Comparing minibinder variants against YgiN

The target is the quinol monooxygenase YgiN from Niveibacterium.

Target sequence: MSKPPIHVITLAEVVPQHEAEVVRVLRQVAELTRQEEGCLRYDLYRDSGTPMRINTIEVWADEASLNRHMNAPHVKTAIMALIGKLAGIPQFRVLQAIDEFEVS

Starting binder sequence: MSEAEKELDEKIKKIVKKLKKAMEFFVEEAEKVEDEWDMKLYALYFQLFIDLVEALVEPSEEDLRYYRAALRARRRLMRRLRRLQ

Computed backbone of the complex, before any changes:
């Protein structure tokens, strides 16, 4: 039995003078995160309209996988490395489909 | 204290100083969030701050004041999260 996967987007505003460091750290997080059990997708993007905003698009197999990720050492390490380099705590959004899925 | 331990303590002090500046804002915003995952994210930040202050060799009275505020804020978030279960 399977539950539908969990779709997530995060939004982080980058302090401009730290952009290179933030991108480097986030690439390292993404590389390690993609190796986690239950991580189906983890990709980084710049917002096309707000270039200092970096987003993730994430897909997780279940809530347990996402909870493990949030408590992973590489996530905690990244948070510590990025203190003062983001303009606030990143926003975390679980996405819901606008249209109903048909399940037979 | 070894040179390595002194260097770590100095790094922790710098991070605590930065987090302290934002702590009142974090506490206020944490009370407003309603999404379960945002609550978990705030709880993670409070726990990180708590752990960092506990690792300081000589935390200041101001550090301890914010430490206690973070403990209370995290406790409130965890109670709210349990109610969503």

All structures and binding changes here are computational predictions, not measurements.

The first candidate carries Leu44→Tyr, and predicted binding suffers. Leu44, on the binder's second helix, rests against the target's Ile79. With tyrosine the binder cannot be placed reliably, so the new contacts are unknown, though the ring may be too bulky for this spot. The starting sequence remains the working design.

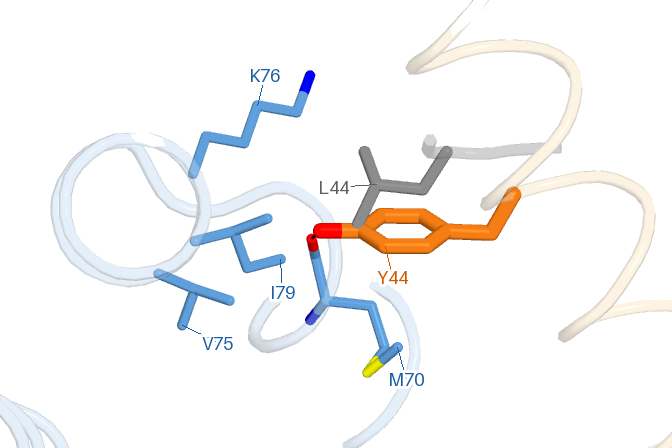
Leu44→Tyr, with the old side chain in gray, the new one in orange, and target residues Met70, Val75, Lys76 and Ile79 in blue. Each close-up shows one of several predicted models, with close polar atoms joined by dashes; the text goes by what most predictions agree on, which may be fewer bonds.

Next Lys40→Glu is examined, and modeled binding is greatly diminished. Lys40, also on the second helix, hydrogen bonds to the target's Asn67 and lies against its Met70. Glutamate is shorter, oppositely charged and unable to donate that bond, which could explain the loss, although the variant's placement is uncertain. Lysine stays.

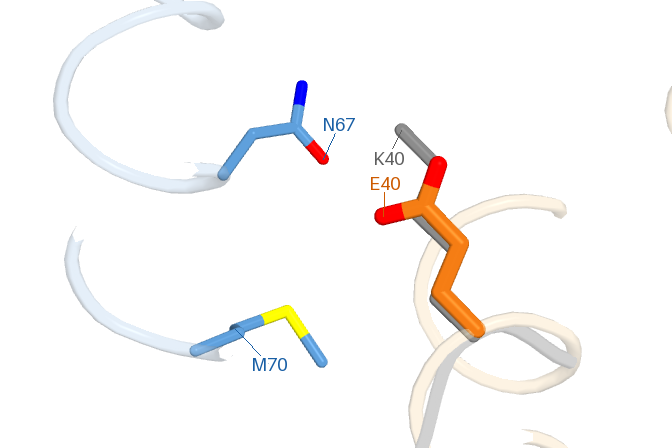
Lys40→Glu, laid onto the earlier design's pose, with target residues Asn67 and Met70.

The modeled complex suggests that Asp38→Gln binds much more tightly than the working design. On the second helix, Asp38 only grazes the target's Phe92. Glutamine hydrogen bonds to the target backbone at Pro90 and Phe92 and leans on Gln91. Its longer reach and an amide that can both donate and accept hydrogen bonds probably suit this stretch of backbone. Elsewhere, binder Leu41 picks up target Pro90, binder Tyr45 picks up target Ile83, and a close approach of like charges between binder Glu36 and target Glu63 disappears. Gln38 joins the working design.

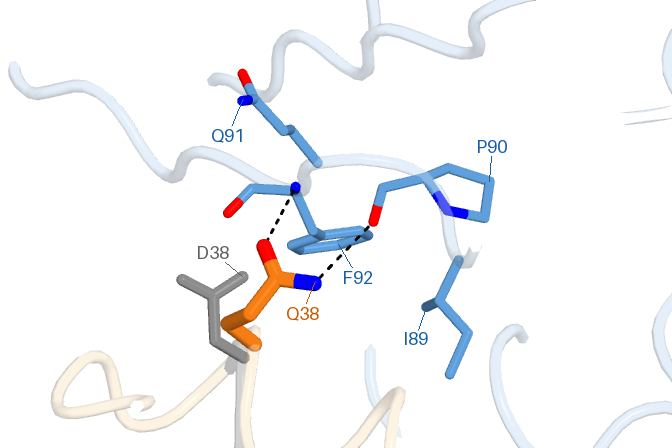
Asp38→Gln with target residues Ile89, Pro90, Gln91 and Phe92.

Candidate Asp35→His shows a large loss in predicted affinity. Asp35 sits in a binder loop and only brushes the target's Phe92, and the histidine variant has no dependable placement, so contacts do not explain the result. Aspartate might help shape the turn into the second helix. It is retained.

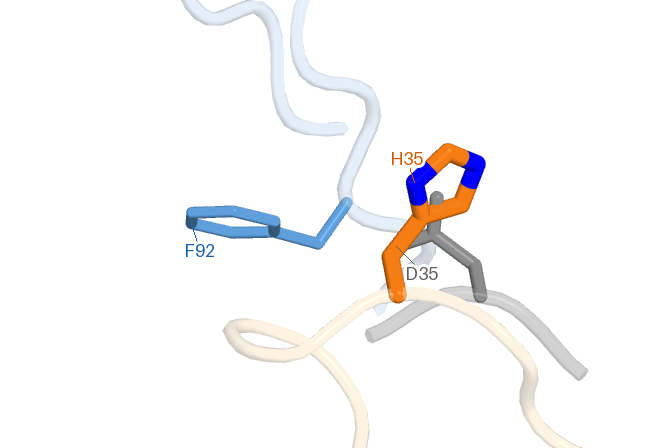
Asp35→His with target residue Phe92.

Introducing Leu44→Phe sharply decreases computed affinity. Phenylalanine meets the target's Lys76 and Ile79, just as leucine does in the working design. However, binder Lys40 loses its hydrogen bond to target Asn67, and binder Tyr45 loses touch with target Ile83. Together with the tyrosine result, this suggests that an aromatic ring here disturbs the surrounding fit. Leucine stays.

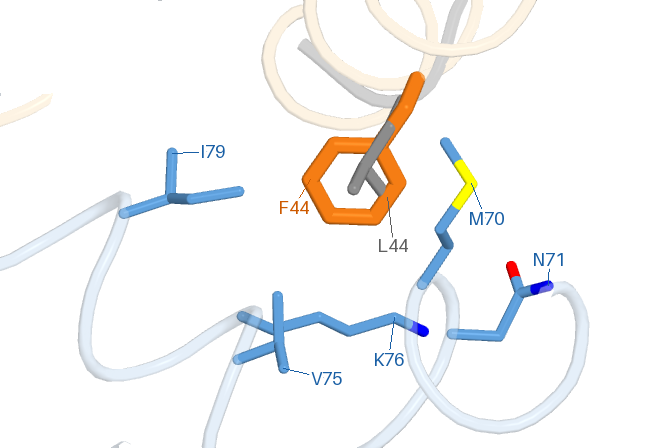
Leu44→Phe with target residues Met70, Asn71, Val75, Lys76 and Ile79.

With Gln38→Asn, predicted binding suffers. Asparagine keeps the hydrogen bond to the backbone of target Phe92 and rests against that residue, but gives up the bond to Pro90 and the contact with Gln91. It offers the same amide on a chain one carbon shorter, so reach appears to matter as well as chemistry. The working design keeps glutamine.

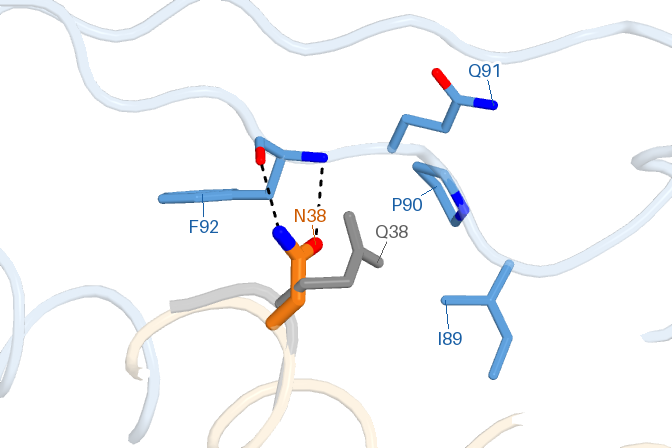
Gln38→Asn with target residues Ile89, Pro90, Gln91 and Phe92.

Here Leu41→Lys is examined, and expected binding is strongly diminished. From the second helix, Leu41 nestles among the target's nonpolar Met70, Ile89 and Pro90, whereas lysine touches Phe92 instead. Binder Phe25 gains target Ile89, but binder Trp37 loses target Phe92, and binder Gln38 loses its hold on target Pro90 and Gln91. A charge in this hydrophobic patch probably unsettles its neighbors too. The mutation is dropped.

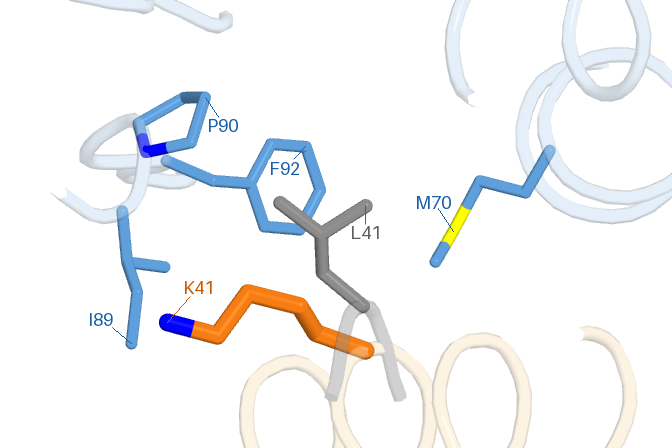
Leu41→Lys with target residues Met70, Ile89, Pro90 and Phe92.

According to the modeled complex, Leu48→Val tightens binding. Further along the second helix, Leu48 contacts the target's Ile79 and Met80. Valine keeps both and adds Lys76, while binder Tyr45 now reaches target Pro90. A smaller hydrophobic side chain may let the binder settle more snugly against the target helix. Val48 is carried forward.

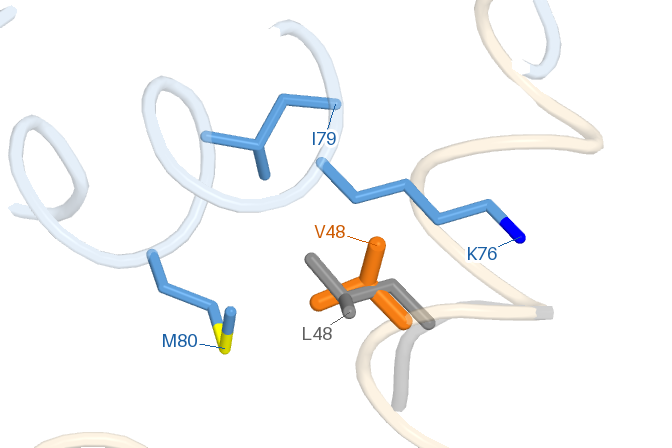
Leu48→Val with target residues Lys76, Ile79 and Met80.

For candidate Leu19→Lys, the prediction is a large loss in affinity. Leu19, on the binder's first helix, lies against the target's Ile83. Lysine keeps that contact and adds hydrogen bonds to the target backbone at Met80 and Ile83. Meanwhile binder Phe26 gains target Gly88, and binder Lys18 loses target Ile83. The new bonds may not repay the cost of drawing a charge out of water beside a nonpolar surface. The working design is unchanged.

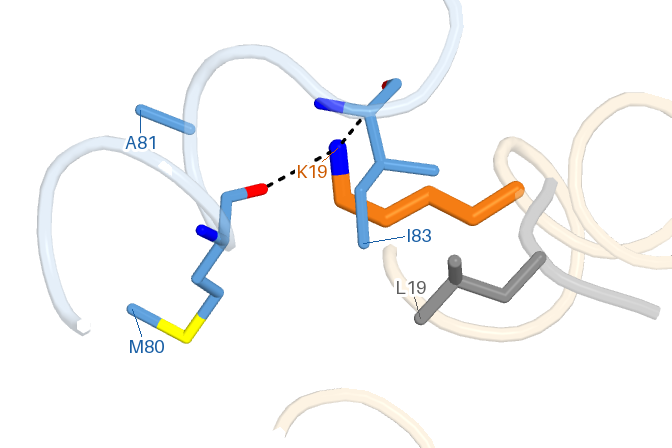
Leu19→Lys with target residues Met80, Ala81 and Ile83.

Putting Trp37→Asp into the binder greatly decreases its modeled affinity. Trp37, on the second helix, spreads across the target's Glu63, Leu66, Asn67, Phe92 and Val94, bridging a helix and a strand. Aspartate retains only Phe92 and Val94, and the bond from binder Lys40 to target Asn67 also goes. Losing the broad ring is the likely cause, perhaps compounded by a negative charge near target Glu63. Tryptophan stays.

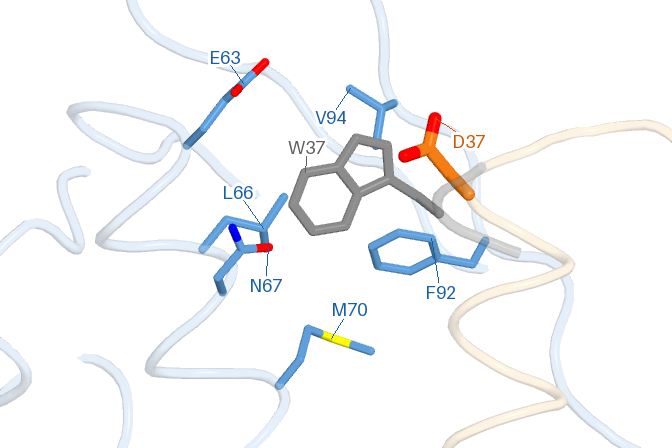
Trp37→Asp with target residues Glu63, Leu66, Asn67, Met70, Phe92 and Val94.

In the case of Tyr45→Ile, computed binding suffers. Tyr45 extends from the second helix to the target's Ile79, Ile89 and Pro90. Isoleucine holds the first two but misses Pro90, suggesting that the ring's length helps it span the target's helix and loop. Tyrosine is kept.

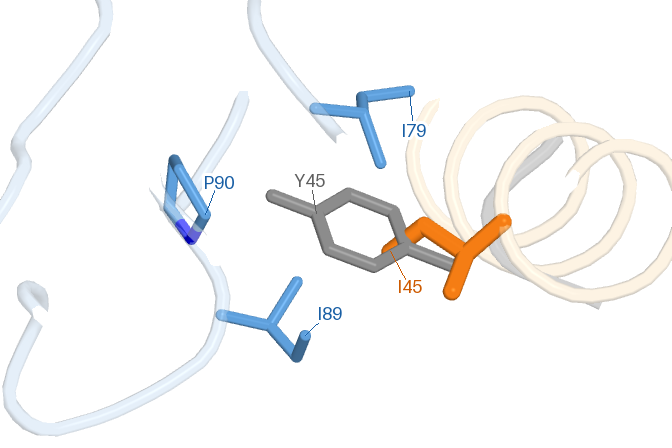
Tyr45→Ile with target residues Ile79, Ile89 and Pro90.

When Ile15→Val is examined, predicted binding is essentially unaffected. Either side chain at this first-helix position touches the target's Met80, so isoleucine's extra carbon seems to contribute little. The working design keeps Ile15.

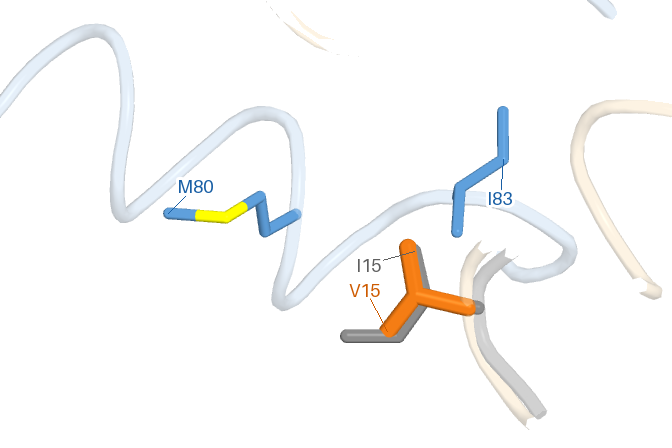
Ile15→Val with target residues Met80 and Ile83.

The model suggests that Leu19→Phe tightens binding relative to the working design. Phenylalanine meets the same target residue as leucine, Ile83, and binder Lys18 now sits near the like charge of target Lys85, so the contacts alone do not explain the gain. The larger nonpolar face may cover Ile83 more fully, which would also fit lysine's poor showing here. Phe19 is adopted.

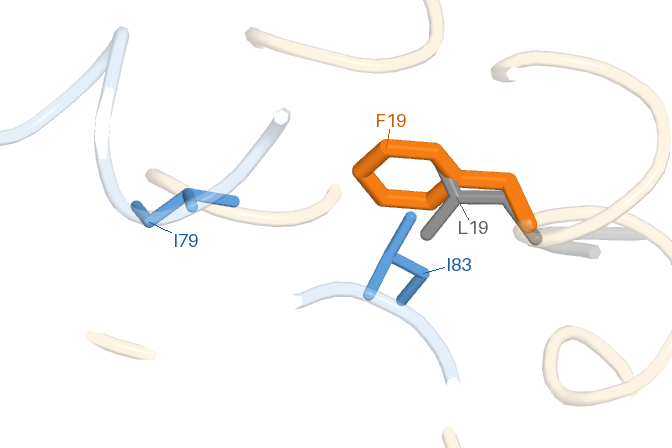
Leu19→Phe with target residues Ile79 and Ile83.

Candidate Glu24→Asp gives no appreciable change in computed affinity. Neither residue at this first-helix position makes lasting contact with the target, and the negative charge is preserved. Glu24 remains.

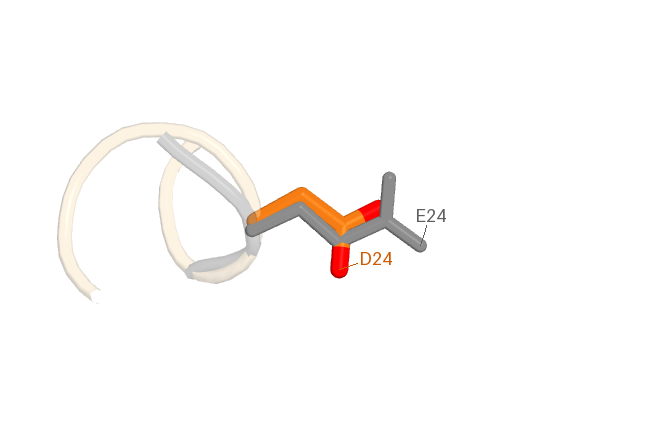
Glu24→Asp, with no target residue close enough to be drawn.

Introducing Lys18→Met leaves expected affinity about the same. On the first helix, methionine preserves lysine's contact with target Ile83 and removes the positive charge near target Lys85. That repulsion may be weak, as it often is between flexible side chains in water. The working design keeps Lys18.

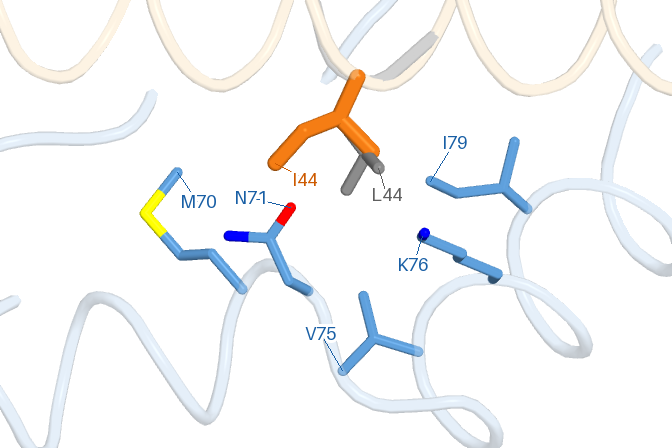
Leu44→Ile with target residues Met70, Asn71, Val75, Lys76 and Ile79.

Just ahead of that candidate in order comes Leu44→Ile, made on the same working design, and with it predicted binding is largely unaffected. Isoleucine trades leucine's contacts with target Lys76 and Ile79 for target Met70, which binder Trp37 now touches as well. Position 44 seems to tolerate an aliphatic side chain of leucine's size better than either aromatic ring. Like Lys18→Met, the mutation is not carried forward.

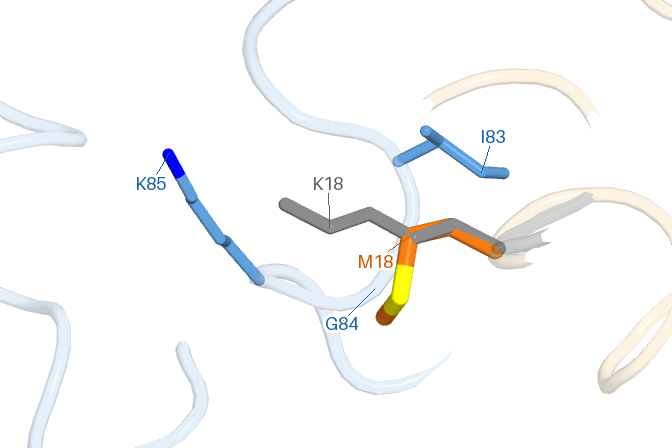
Lys18→Met with target residues Ile83, Gly84 and Lys85.

Here Phe25→Ile is examined, and modeled binding is about unchanged. Phe25, on the first helix, only skims the target's Ala87, and isoleucine makes no consistent contact, so there is apparently little to lose. Phenylalanine stays.

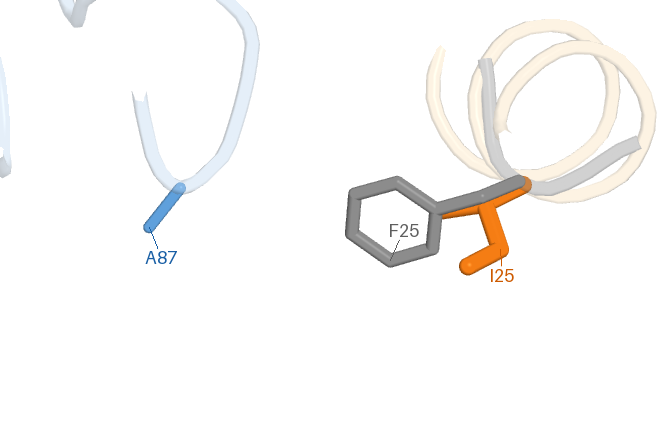
Phe25→Ile with target residue Ala87.

The best design in the series carries Leu19→Phe + Asp38→Gln + Leu48→Val. Its predicted binding is far better than that of the starting binder, and its interface is modeled with confidence.

Final binder sequence: MSEAEKELDEKIKKIVKKFKKAMEFFVEEAEKVEDEWQMKLYALYFQVFIDLVEALVEPSEEDLRYYRAALRARRRLMRRLRRLQ

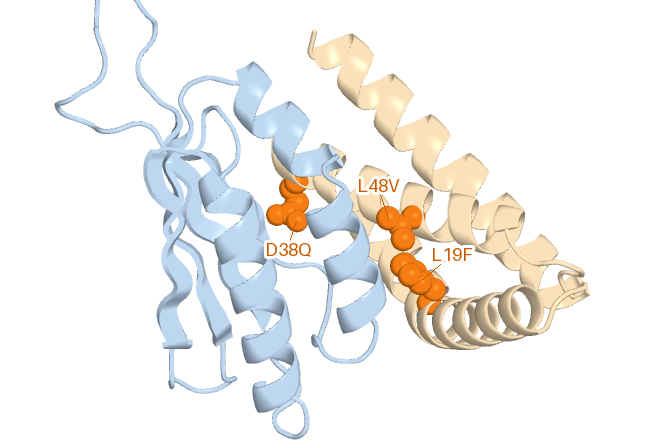
The whole final complex, with the target in pale blue, the binder in pale orange, and side chains that differ from the start as orange spheres.

Against this target, the predictions favor a largely hydrophobic face on the binder's second helix, supported by well-placed hydrogen bonds. They favor a broad aromatic ring at binder position 37 to bridge the target's helix and strand, and glutamine at 38 to reach the target backbone at Pro90 and Phe92. Lysine at 40 supplies the bond to target Asn67. Leucine at 41 and tyrosine at 45 cover the nonpolar surface around target Ile89 and Pro90. Beside target Ile79, moderate size is preferred, with leucine or isoleucine at 44 and compact valine at 48. On the first helix, phenylalanine at 19 is the preferred partner for target Ile83, while the mutations tried at 15, 18, 24 and 25 make little difference.

The predictions disfavor lysine at binder positions 19 and 41, acidic residues at 37, 38 and 40, aromatic rings at 44, and shorter side chains at 38 and 45. They also favor keeping the binder's loop residue Asp35 over histidine, even though it scarcely meets the target.